Designing a minibinder against a bacterial ABM domain-containing protein

The site on this bacterial ABM domain-containing protein posed a mixed chemical problem. Methionine, proline and phenylalanine side chains formed a nonpolar patch, a neighboring loop offered backbone groups for hydrogen bonding, and charged residues lay around them. A binder had to cover the greasy surface while finding partners for any polar groups it took out of water. All structures and binding effects here were predicted rather than measured, and they may be mistaken.

Target sequence: MTYGCIVSMKTTPGSRDEVVAILLGAADGLPAAGCDAYVVGLADDDDVTIWVTEVWRSKEHHDASLELPEARAAMGKAMPLLTGEFTKQELAIAGGLGL

Starting minibinder, 94 residues: SGLSKEQREALEQLQKMIPAMKRIFRTYQEKGKKMSPEMERILRNAVVDPAGELGKEELQEIVEKVLEALAAGDEEAFEKAMEELEKMVEELAN

The binder met the target with two helices. Helix 1 ran past the target's P80 and along its loop from L82 to E85. Helix 2 covered the target's M75, M79 and F86 and reached its charged E67, R72 and K88. Each round edited the best binder so far, called the reference, and was judged against it. The starting design was the first reference.

Round 1 tried Y28L+N45F. Y28, on helix 1, had rested against the target's G84 and hydrogen-bonded to its backbone, while N45, on helix 2, had hydrogen-bonded to the target's R72. The calculation had no real preference, and the reference stayed. L28 only grazed G84, and F45 lay against the target's R72 and M75. The binder's T27 also lost a hydrogen bond and its R41 a salt bridge. New nonpolar contact may have offset the polar losses.

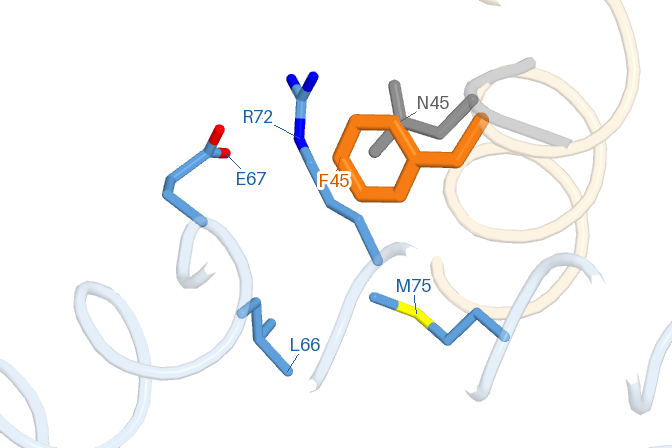
N45F near target L66, E67, R72 and M75, with the old side chain in gray, the new one in orange and target residues in blue. Each close-up shows one of several predicted models, with close polar atoms joined by dashes; a bond that most other predictions lack is treated as absent in the text.

Round 2 made the edit M39F on helix 2, where methionine had touched the target's M79, G84 and F86. The variant was favored by the calculation and became the reference. F39 had the same partners, so the contacts alone did not explain the gain. The more rigid ring may have fitted this surface better than methionine did.

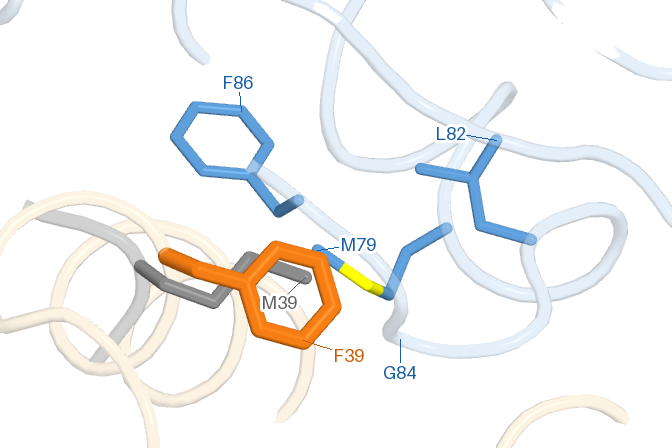
M39F beside target M79, L82, G84 and F86.

Round 3 tested F39Q, replacing the ring that lay against the target's M79, G84 and F86 with a polar amide. Predicted binding was about the same, and F39 was kept. Q39 retained only F86, and the binder's Y28 lost hold of G84, but its I24 reached M79 and its T27 reached G84. Those neighbors may have compensated, suggesting that a ring was not essential here.

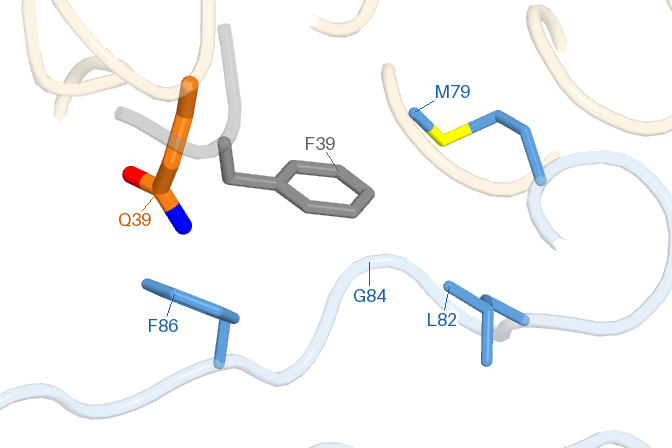
F39Q with target M79, L82, G84 and F86.

In round 4, I42M changed a helix 2 residue that had sat against the target's M75 and M79. The calculation rated the two designs alike, so I42 remained. M42 kept M75 and exchanged M79 for the target's F86, probably an even trade of nonpolar contact.

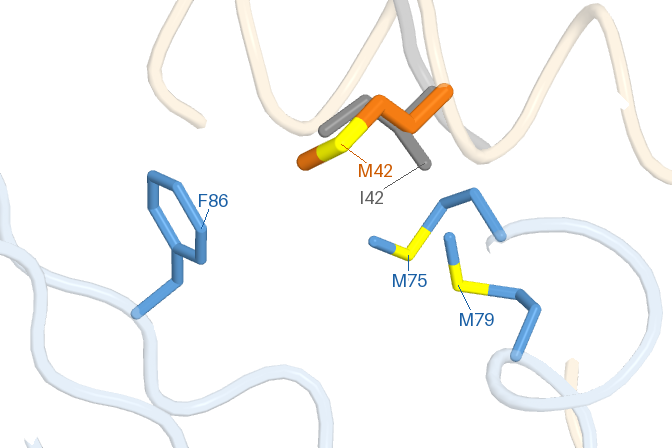
I42M among target M75, M79 and F86.

Round 5 brought A20G+L43F. A20, on helix 1, had touched the target's P80, and L43, on helix 2, its M79. The pair was strongly disfavored by the calculation and was dropped. G20 made no lasting contact, F43 still met M79, and the binder's R23 lost its hydrogen bond to the backbone of target L82. Glycine removes a methyl group and tends to destabilize helices, while phenylalanine needs more room than leucine. Either could have been responsible.

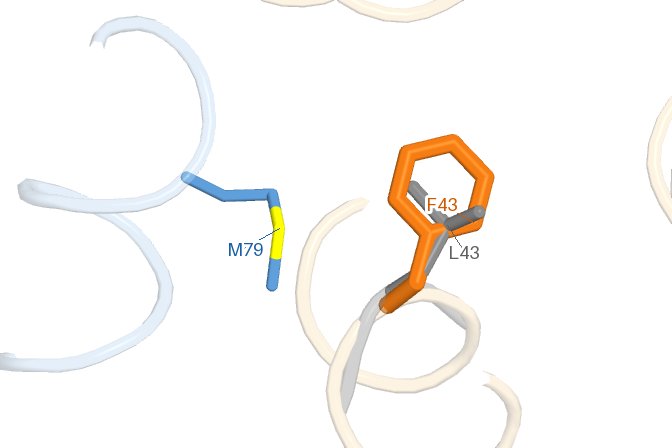
L43F next to target M79.

Round 6 tried A20F alone, putting a large ring where alanine's methyl group had met the target's P80. This design was expected to be a much weaker binder, and A20 stayed. F20 reached the target's M79, P80 and L82, but binder residues R23, T27 and A46 lost contacts with target T12, T83 and M79, respectively. The ring probably wedged the surfaces out of their former fit. A residue can gain neighbors while the interface as a whole suffers.

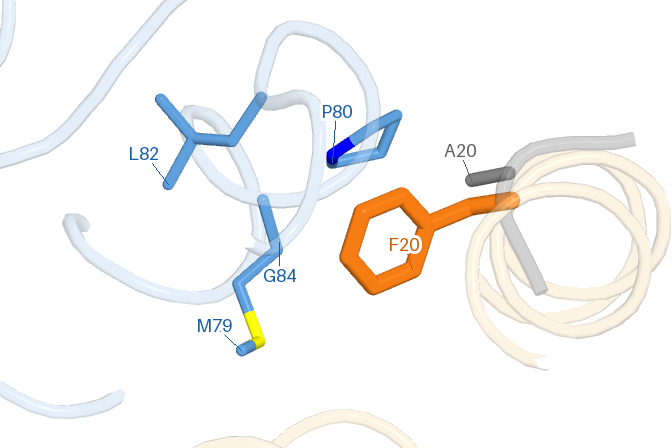
A20F with target M79, P80, L82 and G84.

Round 7 applied A46F to a helix 2 alanine that had touched the target's M79. It was neither favored nor disfavored by the calculation and was not retained. F46 spread over the target's M75, G76 and M79. Elsewhere, the binder's K33 gained a salt bridge to target E85, while its T27 and N45 lost hydrogen bonds. There seemed to be more room here than at position 20, with gains and losses roughly cancelling.

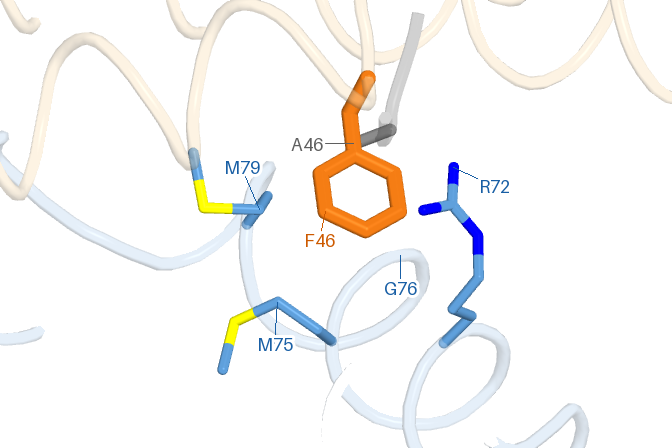
A46F near target R72, M75, G76 and M79.

Round 8 used A46V, giving the same alanine beside target M79 a smaller, branched replacement. Expected binding again hardly changed, leaving A46 in place. V46 reached the same target residues as F46 had, with the same shifts elsewhere. Side-chain size apparently mattered little over this range.

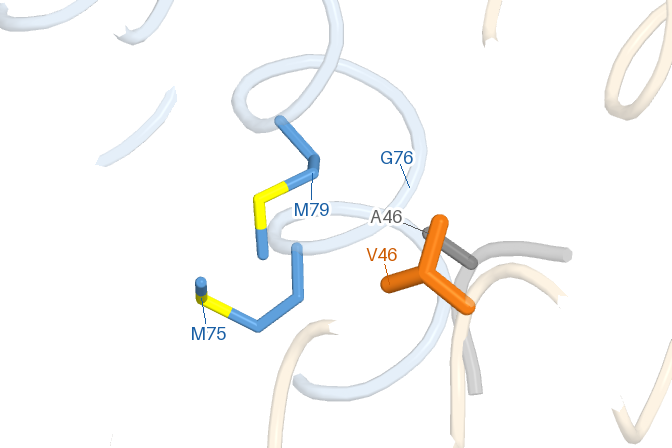
A46V beside target M75, G76 and M79.

Round 9 reversed a charge on helix 1 with R23E. Arginine had leaned on the target's T12 and hydrogen-bonded to the backbone of its P80 and L82. The edit was disfavored by the calculation and set aside. E23 had no persistent contact with the target. The likely reason was that arginine can donate hydrogen bonds to backbone carbonyl oxygens, whereas the shorter, negatively charged glutamate cannot.

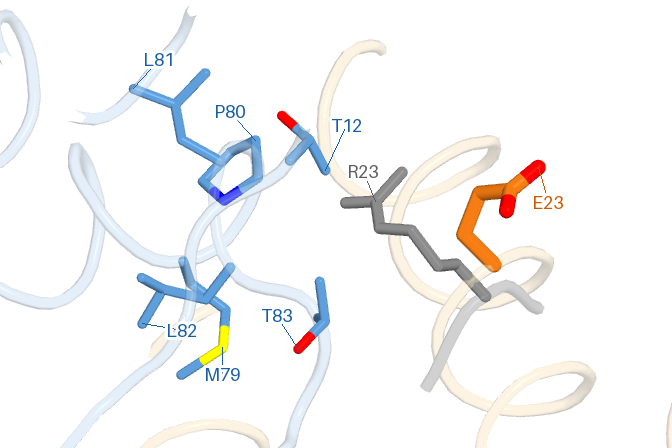
R23E with target T12 and the stretch from M79 to T83.

Round 10 made the edit S36N in the loop between the binder's interface helices, where serine had only brushed the target's F86. The result was expected to be a stronger binder and became the reference, carrying F39 with it. N36 settled against F86, so its extra reach may have turned a marginal contact into a useful one.

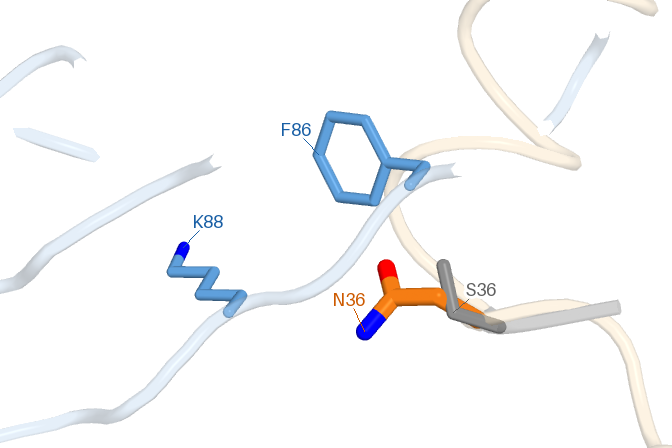
S36N near target F86 and K88.

Round 11 tested M17L+N36D. M17, on helix 1, had covered the target's M79 and P80, and N36 had rested on its F86. The calculation favored the pair, and both edits entered the reference. L17 and D36 kept those partners. The binder's E38 gained a hydrogen bond to target H62 and contact with F86, and its N45 gained a hydrogen bond to target E67. Helix 2 may therefore have seated better, although neither edit could be credited alone.

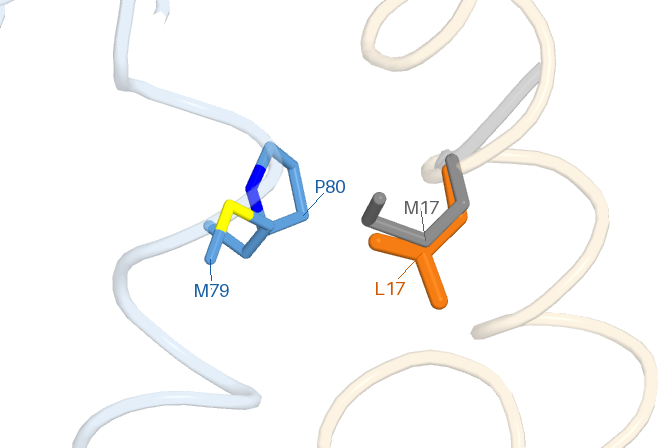
M17L against target M79 and P80.

In round 12, R41E changed a helix 2 arginine that had formed a salt bridge with the target's E67 while lying near its positively charged R72. Predicted binding held level, and R41 stayed. E41 touched target L66 but sat near the negative E67, and the binder's N45 lost its bond to E67. With both signs present on the target, either charge probably met a mixture of attraction and repulsion.

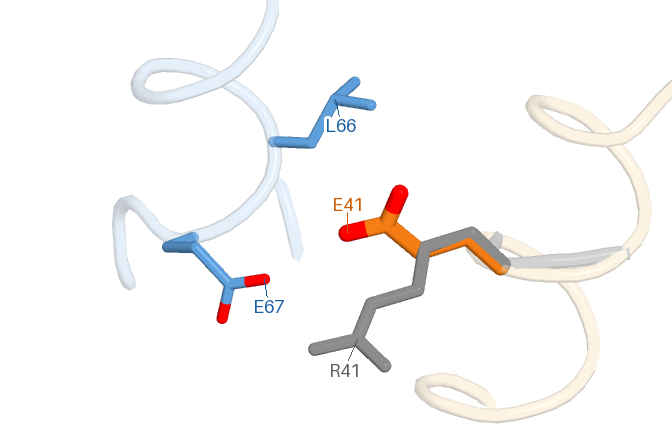
R41E beside target L66 and E67.

Round 13 tried D36L+D49A. D36 had touched the target's F86, and D49, on helix 2, had formed a salt bridge with its R72. The variant was expected to be a weaker binder and was not carried forward. L36 contacted target F86 and T87, A49 had no stable partner, and the binder's E38 lost its hydrogen bond to target H62. The missing salt bridge was a plausible cost, but so was the change in the loop.

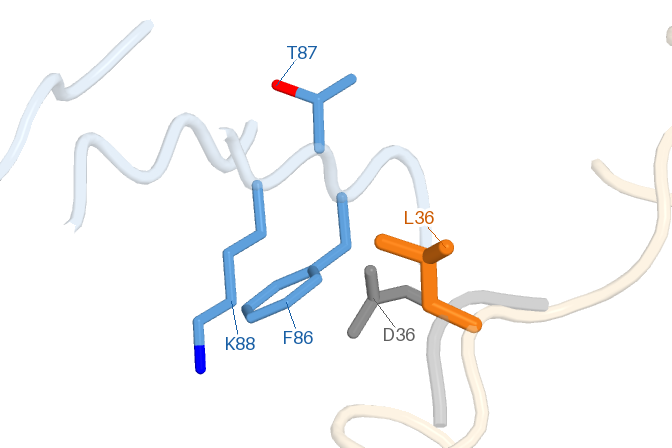
D36L with target F86, T87 and K88.

Round 14 introduced T27S+F39Y. T27, on helix 1, had hydrogen-bonded to the backbone of target T83, and F39 had lain against target M79, G84 and F86. The calculation disfavored this combination, so the reference stood. S27 only skimmed target T83 and E85, while Y39 kept the ring's partners. The binder's D36 gained a salt bridge to target K88, but its Y28 and E38 fitted less closely against G84 and F86. The cause could have been the lost backbone bond, the need to accommodate tyrosine's hydroxyl, or both.

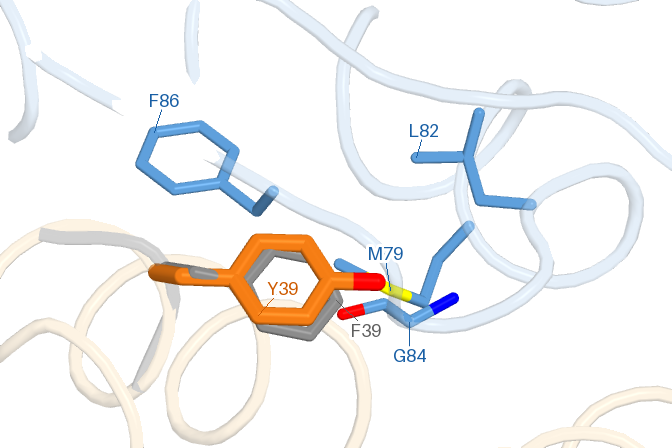
F39Y among target M79, L82, G84 and F86.

Round 15 made the edit I24H on helix 1, where isoleucine had touched the target's G84. The calculation saw little difference, and I24 was retained. H24 contacted target M79, T83 and G84 and hydrogen-bonded to the backbone of L82, while the binder's T27 lost its bond to T83. The new backbone bond may simply have stood in for the old.

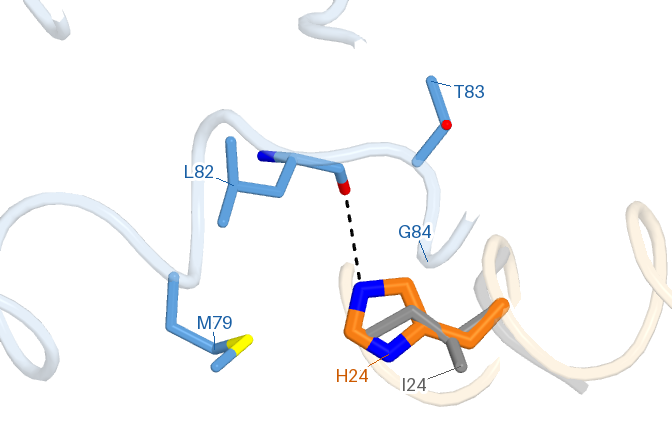
I24H near target M79, L82, T83 and G84.

Round 16 tested Y28A, removing the tyrosine that had rested on target G84 and bonded to its backbone. The design was expected to bind about as well as the reference, which was kept. A28 had no sustained contact with the target. Tyrosine's interactions seemed to be worth little overall, perhaps because water could serve that backbone equally well.

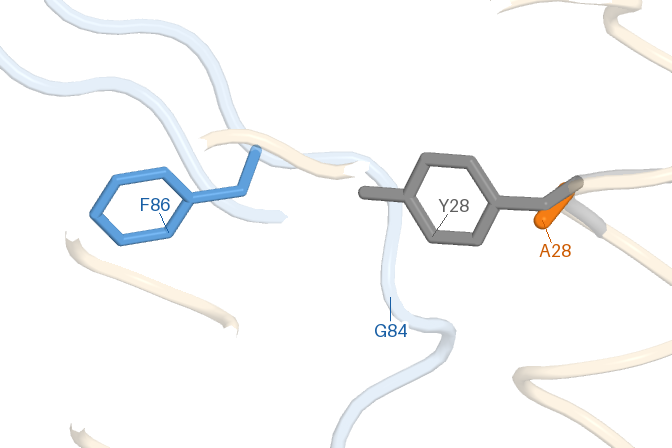
Y28A with target G84 and F86.

In round 17, Y28T replaced the same tyrosine at target G84 with a short polar residue. Predicted binding was essentially unchanged, and Y28 remained. T28 likewise made no regular contact, supporting the inference that this position contributed little.

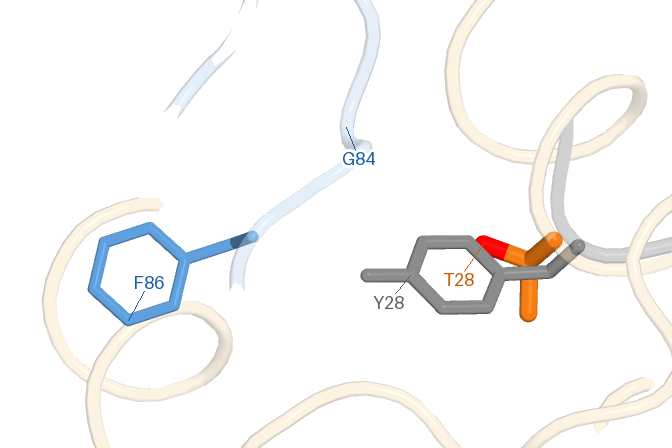
Y28T beside target G84 and F86.

Round 18 tried E38V+D49W on helix 2. E38 had hydrogen-bonded to target H62, touched L66 and F86, and formed a salt bridge with K88, while D49 had paired with target R72. The variant was disfavored by the calculation and discarded. V38 touched only K88, and W49 lay against R72. Uncharged contact probably failed to replace the polar interactions, though the cost could not be divided between the edits.

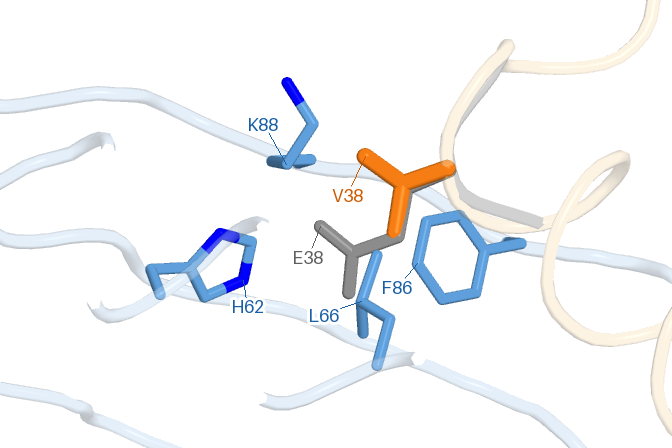
E38V with target H62, L66, F86 and K88.

Round 19 tested I24V+F39L. I24 had touched the target's G84, and F39 its M79, G84 and F86. A weaker binder was expected, and the reference held. V24 still met G84, while L39 kept G84 and F86 but no longer reached M79. Glutamine at 39 had also lost M79 without penalty, but I24 had then made that contact. Shortening both side chains may have prevented such compensation.

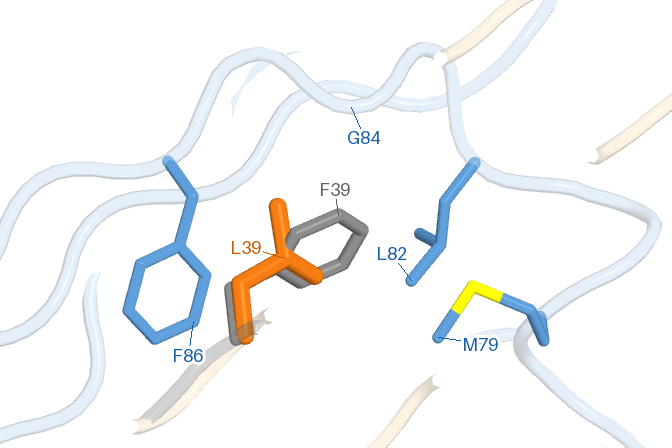
F39L near target M79, L82, G84 and F86.

The best design overall was the reference from round 11, which differed from the start by M17L+S36D+M39F. It was strongly favored over the start by the calculation, and its interface was predicted with confidence.

Final sequence: SGLSKEQREALEQLQKLIPAMKRIFRTYQEKGKKMDPEFERILRNAVVDPAGELGKEELQEIVEKVLEALAAGDEEAFEKAMEELEKMVEELAN

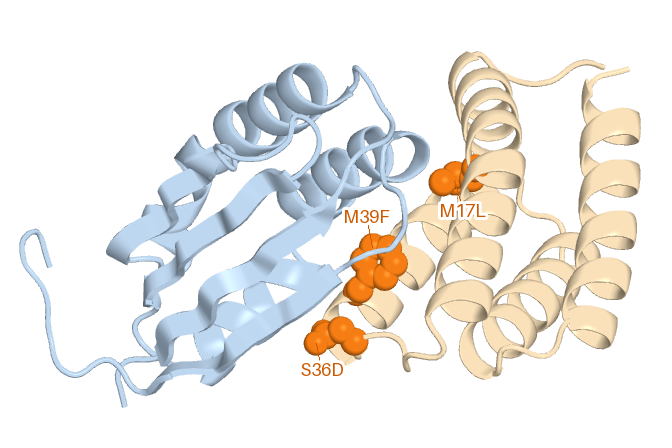
The whole final complex, with the target in pale blue, the binder in pale orange and side chains that differ from the start as orange spheres.

For this target, the predictions favored a closely fitted nonpolar center, with binder L17, A20, F39, I42 and L43 covering target M75, M79, P80 and F86. Position 20 was best left as alanine, since a ring was very costly, as was glycine together with L43F. Phenylalanine was preferred to methionine at 39, although glutamine was tolerated. At 36, the calculation favored asparagine, or aspartate alongside L17, against the target's F86.

Around that center, the predictions favored keeping the binder's R23 as a hydrogen-bond donor to the target backbone and avoiding glutamate there. Paired edits gave less certain support for keeping T27 and the acidic E38 and D49, the acids facing target K88 and R72, and for avoiding tyrosine or leucine at 39. Binder positions 24, 28, 41, 42 and 46 accepted the single edits tried without clear gain or loss. Adding contacts was not enough to improve predicted binding when existing ones were given up in exchange.